# Editing an antibody Fv against a Tenacibaculum TonB-dependent receptor

The target was a TonB-dependent receptor from Tenacibaculum, possibly a single domain of it.

Target sequence (residues written without a prefix): MFKKTPFFFLMIFSVALSAQISLKGKVYDEYLDPLPNVSIKSLQSTAATTSTSAGDFTLIIARKLPCIIQVSATGHKKEVIQIKSLDQELNIVLKELK

Starting Fv (heavy chain H: and light chain L:, each numbered sequentially): VH: QVQLQESGPGLVKPSETLSLTCTVSGFSVNMEPWHWVRQAPGKGLEWLGVILGTNQRDYNTPFTSRLTISVDTSKNQFSLKLSSVTAADTAVYYCARNWRRVLDHWGQGTLVTVSS VL: EIVLTQSPDFQSVTPKEKVTITCRASQSVNSYLHWYQQKPDQSPKLLIKHASTLESGIPSRFSGSGSGTDFTLTINSLEAEDAATYYCQQAHSRSLTFGQGTKLEIK

Folding the sequences together gives this model.
Amino acid sequence: MFKKTPFFFLMIFSVALSAQISLKGKVYDEYLDPLPNVSIKSLQSTAATTSTSAGDFTLIIARKLPCIIQVSATGHKKEVIQIKSLDQELNIVLKELK
Amino acid sequence: QVQLQESGPGLVKPSETLSLTCTVSGFSVNMEPWHWVRQAPGKGLEWLGVILGTNQRDYNTPFTSRLTISVDTSKNQFSLKLSSVTAADTAVYYCARNWRRVLDHWGQGTLVTVSS
Amino acid sequence: EIVLTQSPDFQSVTPKEKVTITCRASQSVNSYLHWYQQKPDQSPKLLIKHASTLESGIPSRFSGSGSGTDFTLTINSLEAEDAATYYCQQAHSRSLTFGQGTKLEIK
């Protein structure tokens, strides 16, 4: 009568909270101007964000590396990038479509 | 506020490598593009190259075989190496910050003389 | 390579006069053209960005105009401290270039 499962849910919830990471970076055009409103998406989840007016982005994903992100903006060639490390530099340059 | 300071040897022998460091304060070196520009005595300004982060570089065409620009994020510095120097490489060397395509902050410059 | 040609190379000027310096680009740089002032033994100082925008802290006697290939720096009433060398610089391409410079001296 004293044990019906409430304790199990607390342990599972605690593990899930430790399983997220923050990918931070900046997007530029090929002239090294920051690009605003760039789409940054995980190809392995629904995680997505857009770059700020300064070109900065932060993408929150589950802690599972390597991961693959897609970086796209209107008028620019799409970039698909494999992230192997949290320390990997994310200064992304998009080339114009010609 | 952003400040840049060039440092390195003022005298380099011909055929050796010129090596300079720019120390950045007030901003992270891996967050913006950083440039090297030089000026021979009595001459105009000459762009050498740019680095974005640690591994994205672009060099002025005459220097592509001799020039290396690098970043040290732990020291908040970026550097210049120019190999096989001659007297024609004698100049004041400047580091500069790129902000929205403008070189808005410059170091004070350091004279490097190439002489025997 | 985008070549910038300044005119004149040298000008001897009297204080209070209007001074005009031109910069011509070998191909269009749109409005990505900047002007710098350099005094002897000093680093270049930004005056005008994007053809016509005055940098903060620069006196209003300085102005810039133009777009495409033809650009002008104007000093509307020259001061003695304006004796310097002036450079235009393009950032339309990632490979930056400077004009050859215009030296202004006081008569």

Every structure and binding outcome here was computed rather than measured, so each is at best a reasonable guess.

## Candidate 1: H:L52I

Compared with the starting design, the first incumbent, H:L52I in CDR-H2 was computed to be negative for binding. The leucine had rested against target Y28 and N91, whereas the variant could not be placed with confidence. Isoleucine is just as large but branches closer to the backbone, so shape may have mattered here as well as hydrophobicity. The leucine stayed.

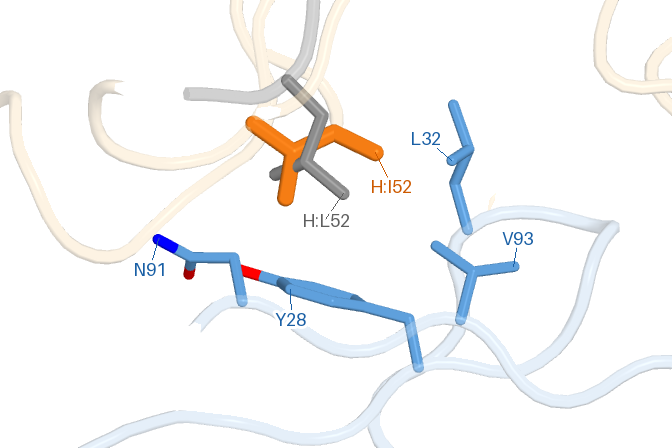
H:L52I, with the old side chain in gray, the new one in orange, and target Y28, L32, N91 and V93 in blue. In every panel, a dashed line is a polar contact in that particular model; the text goes by what most predictions agree on, which may be fewer bonds.

## Candidate 2: H:R101F

The predicted effect of H:R101F in CDR-H3 on binding was severely detrimental. The arginine had formed salt bridges with target D29 and D33 while lying against Y31 and D33. No reliable pose emerged for the variant. Phenylalanine cannot pair with carboxylates, which probably made it a poor match for this acidic loop, and the edit was dropped.

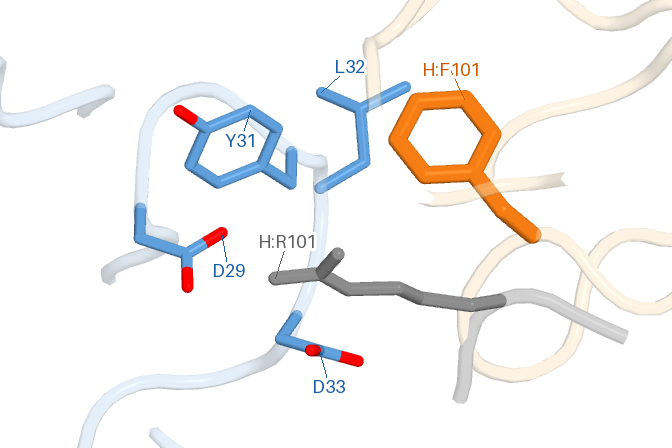
H:R101F laid onto the earlier design's pose, beside target D29, Y31, L32 and D33.

## Candidate 3: L:R94F

The sequence containing L:R94F in CDR-L3 was predicted to bind the target far more loosely. The arginine had leaned on target L32. An aromatic ring might seem a natural partner for leucine, but the variant's placement was uncertain, leaving no new contacts to explain the loss. The arginine was retained.

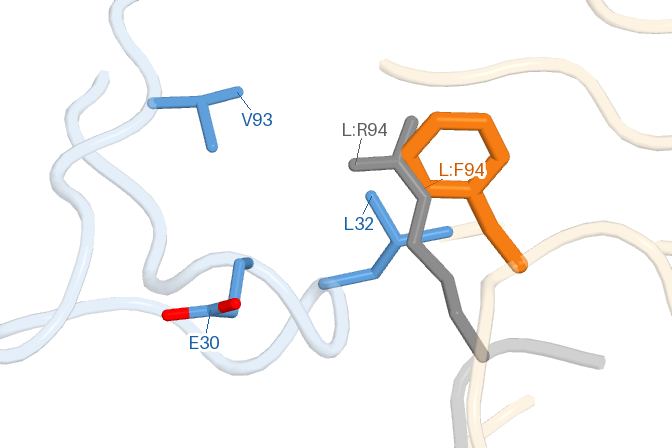
L:R94F with target E30, L32 and V93.

## Candidate 4: H:T54S

The H:T54S variant, edited in CDR-H2, was expected to bind about as well as the incumbent. Serine kept the hydroxyl group and both the backbone and side-chain hydrogen bonding to target E89, suggesting that threonine's methyl group mattered little. Elsewhere, H:M31 gained contact with target K26, while H:Q56 lost its hydrogen bond to the N91 backbone. The incumbent stood.

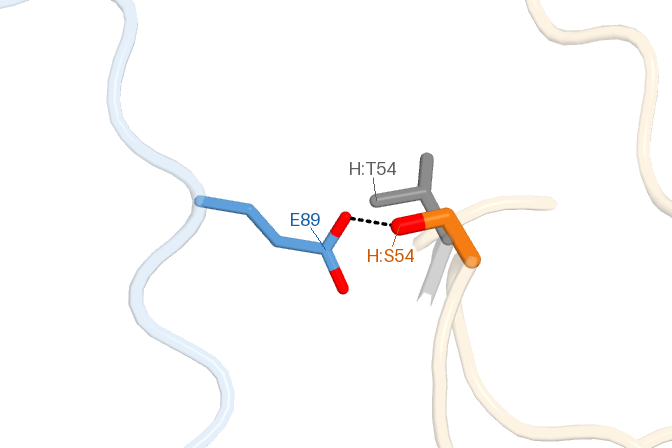
H:T54S beside target E89.

## Candidate 5: H:Q56F

The modelled consequence of H:Q56F in CDR-H2 was greatly strengthened binding. Glutamine had made a hydrogen bond to the backbone of target N91; phenylalanine instead settled against L32 and V93. Covering these hydrophobic side chains was probably worth more than a polar bond that had to compete with water. The edit was carried forward in a new incumbent.

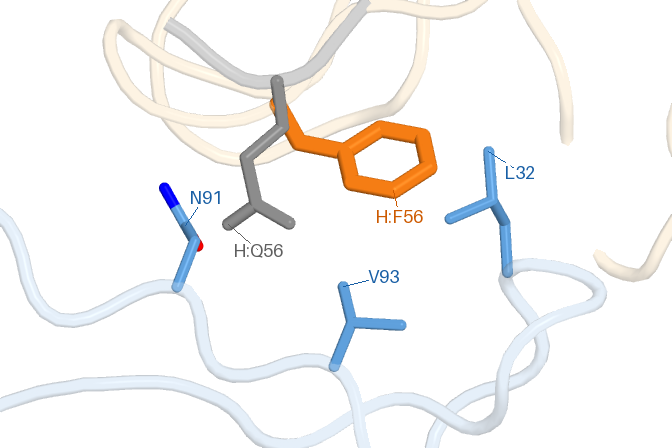
H:Q56F with target L32, N91 and V93.

## Candidate 6: L:Y32W

L:Y32W in the binder's CDR-L1 was expected to lower affinity for the target. Both rings only grazed target D33, but H:R101 lost its salt bridge with D29, and the H:N30 backbone lost its hydrogen bond to N91. The larger indole may have shifted the fit without contributing anything itself. The tyrosine stayed.

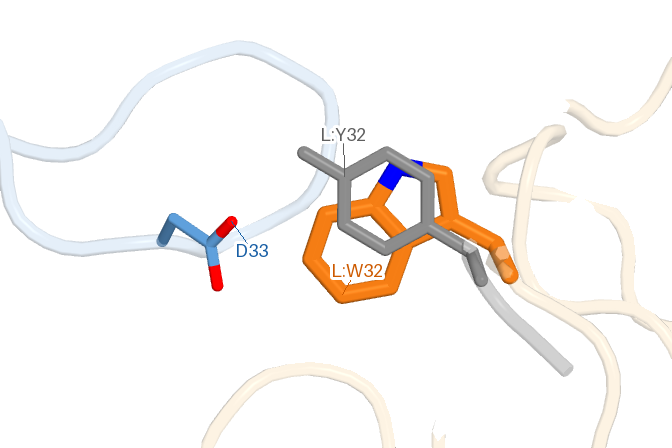
L:Y32W beside target D33.

## Candidate 7: H:N30S

Against the incumbent, H:N30S in CDR-H1 was computed to be essentially flat for binding. Either residue hydrogen-bonded to target N91 through its own backbone, which plausibly explained why a shorter polar side chain was tolerated. The edit was not adopted.

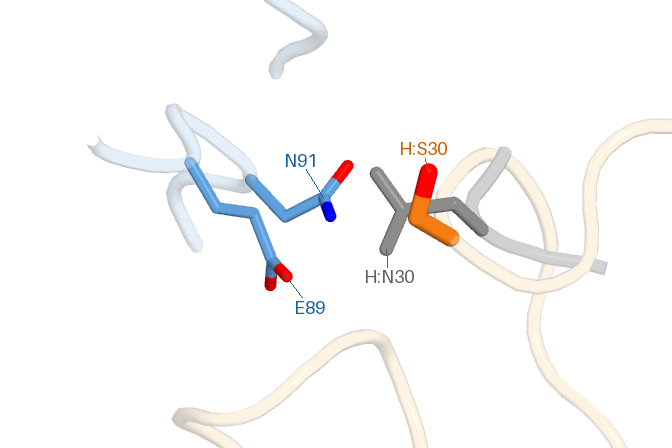
H:N30S with target E89 and N91.

## Candidate 8: H:G53R

The predicted effect of H:G53R in CDR-H2 on binding was strongly detrimental. Glycine had scarcely reached target E89 and N91, whereas arginine pressed against both and formed a salt bridge with E89. These added contacts did not account for the result. The loop may have needed glycine's small size or backbone freedom, and the glycine was kept.

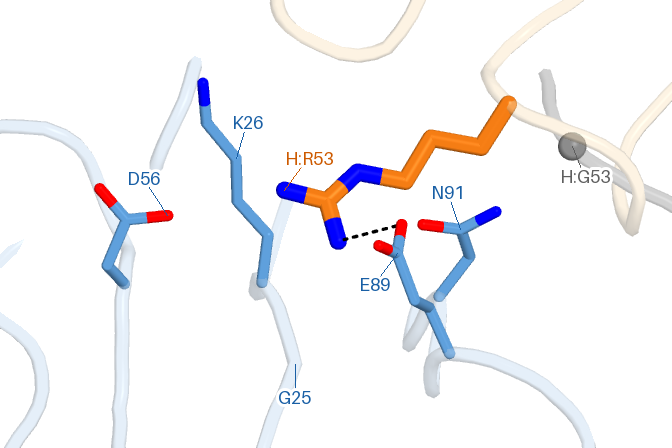
H:G53R among target G25, K26, D56, E89 and N91.

## Candidate 9: H:N55R

The sequence containing H:N55R in CDR-H2 was predicted to bind with roughly unchanged tightness. Like the asparagine, arginine only brushed target E89, so the opposite charges yielded no salt bridge. H:W99 gained contact with target P34, without evident net benefit. The incumbent remained.

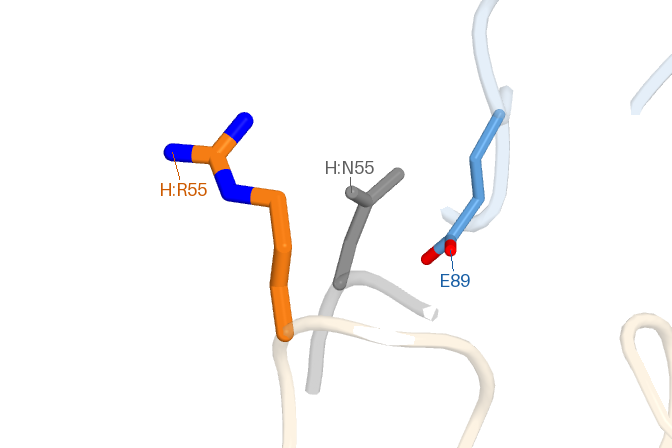
H:N55R beside target E89.

## Candidate 10: H:G53I

The H:G53I variant was expected to bind less tightly than the incumbent. In place of glycine's faint contact with target E89 and N91, isoleucine made a backbone hydrogen bond to N91. A charged and a hydrophobic replacement had now both lost despite new contacts, pointing to crowding or backbone strain in CDR-H2 as a likely cause. Glycine again stayed.

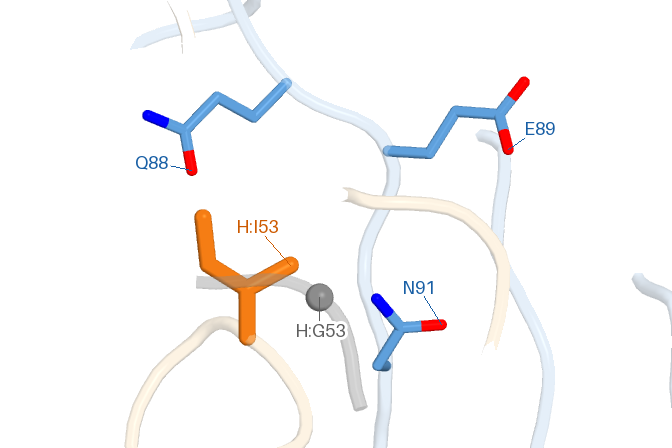
H:G53I with target Q88, E89 and N91.

## Candidate 11: H:R101K

The computed consequence of H:R101K in CDR-H3 was weakened binding. Arginine's salt bridges with target D29 and D33, and its packing against Y31 and D33, gave way to a hydrogen bond to the Y31 backbone. Positive charge alone was apparently insufficient: the acidic loop seemed to favor arginine's reach and broad, flat guanidinium group. The edit was dropped.

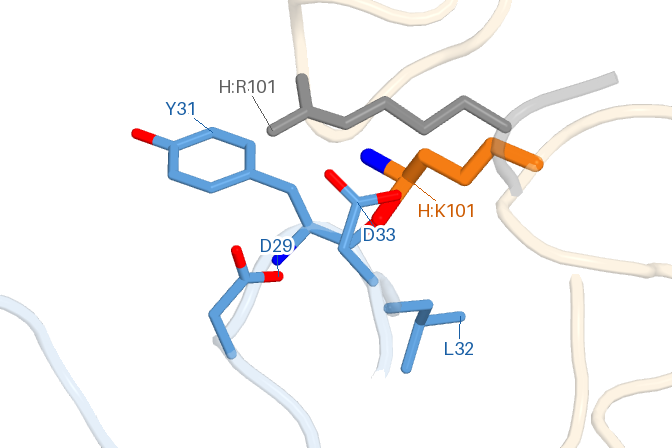
H:R101K with target D29, Y31, L32 and D33.

## Candidate 12: H:N98F

H:N98F in the binder's CDR-H3 was expected to raise affinity for the target. Asparagine had hardly met target L32, while phenylalanine packed against it. Nearby, H:W99 gained contact with target P34 and A54, and H:R100 with P34. The ring probably helped both by covering more of L32 and by seating the neighboring loop residues. This candidate became the incumbent, carrying H:Q56F and H:N98F.

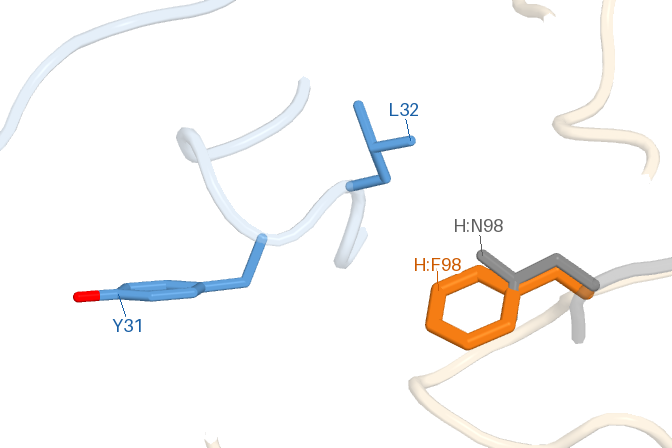
H:N98F beside target Y31 and L32.

## Candidate 13: H:M31S

Set against the incumbent, H:M31S in CDR-H1 was computed to be about flat for binding. Backbone hydrogen bonding to target Y28 persisted and extended to K26. Meanwhile, H:N30 traded packing against target E89 for a hydrogen bond to its backbone, and H:T54 lost its own backbone bond to E89. Gains and losses may have cancelled, and the methionine remained.

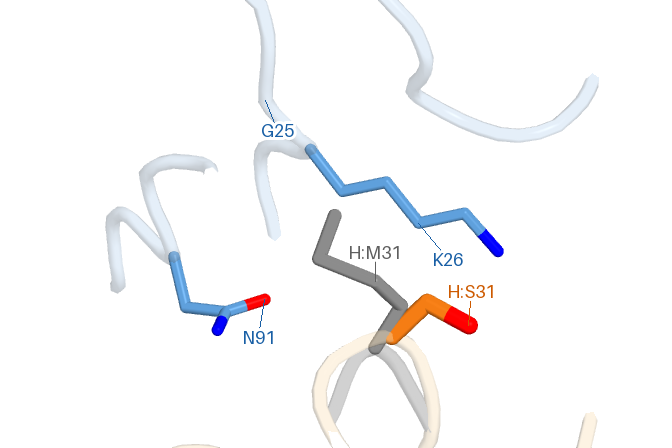
H:M31S with target G25, K26 and N91.

## Candidate 14: H:F56N

The predicted effect of H:F56N in CDR-H2 on binding was detrimental. The ring had covered target L32 and V93, but asparagine merely skimmed V93. H:N30 also lost its packing against target E89, and L:R94 lost a hydrogen bond to the E30 backbone. Both amides tried here trailed phenylalanine, supporting a preference for hydrophobic bulk. The phenylalanine was kept.

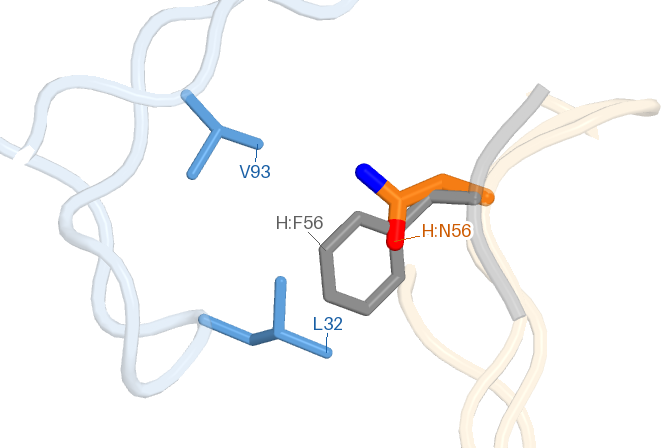
H:F56N beside target L32 and V93.

## Candidate 15: H:E32N

The sequence containing H:E32N in CDR-H1 was predicted to bind the target more tightly. Glutamate's salt bridge with target K26 disappeared, and asparagine made only glancing contact with Y28. Elsewhere, H:N30 gained hydrogen bonds to target N91 and the E89 backbone, and H:N55 to the N91 backbone. H:N30 lost its packing against E89, and H:T54 its backbone bond to that residue. The benefit was probably indirect, with release of the salt bridge letting the loops settle better around N91. The edit was carried forward.

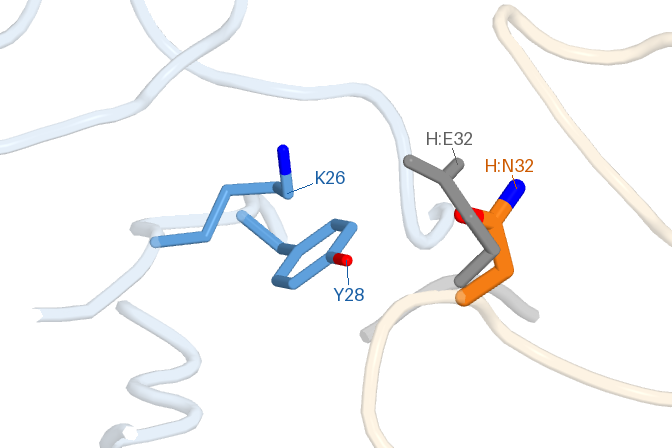
H:E32N with target K26 and Y28.

## The best design and what the predictions favored

The last incumbent was the best design overall. It combined H:E32N, H:Q56F and H:N98F, had a confidently modelled interface, and was predicted to bind far better than the start.

Final sequence: VH: QVQLQESGPGLVKPSETLSLTCTVSGFSVNMNPWHWVRQAPGKGLEWLGVILGTNFRDYNTPFTSRLTISVDTSKNQFSLKLSSVTAADTAVYYCARFWRRVLDHWGQGTLVTVSS VL: EIVLTQSPDFQSVTPKEKVTITCRASQSVNSYLHWYQQKPDQSPKLLIKHASTLESGIPSRFSGSGSGTDFTLTINSLEAEDAATYYCQQAHSRSLTFGQGTKLEIK

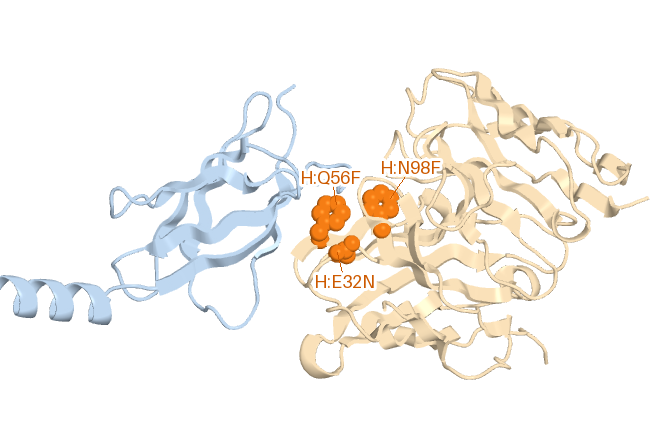
The whole final complex, with the target in pale blue, the binder in pale orange, and side chains that differ from the start as orange spheres.

The predictions favored hydrophobic cover around target L32 and V93. Phenylalanine suited both H:56 and H:98, joining H:P33 and H:V50 around L32, while leucine was preferred to isoleucine at H:52, against Y28 and N91. For the acidic loop bearing target D29 and D33, they favored arginine at H:101 over lysine or phenylalanine. Arginine was also preferred at L:94, where it ended up bonded to the target E30 backbone.

Around target E89 and N91, the modelled interface was largely polar and tolerated serine at H:30 or H:54 and arginine at H:55. Serine was also tolerated at H:31, and neutral asparagine was preferred to glutamate at H:32. The predictions argued against bulky replacements for H:G53, against tryptophan at L:32, and against judging an edit by its salt bridges alone, since gaining one accompanied a large setback at H:53 and losing one accompanied an improvement at H:32.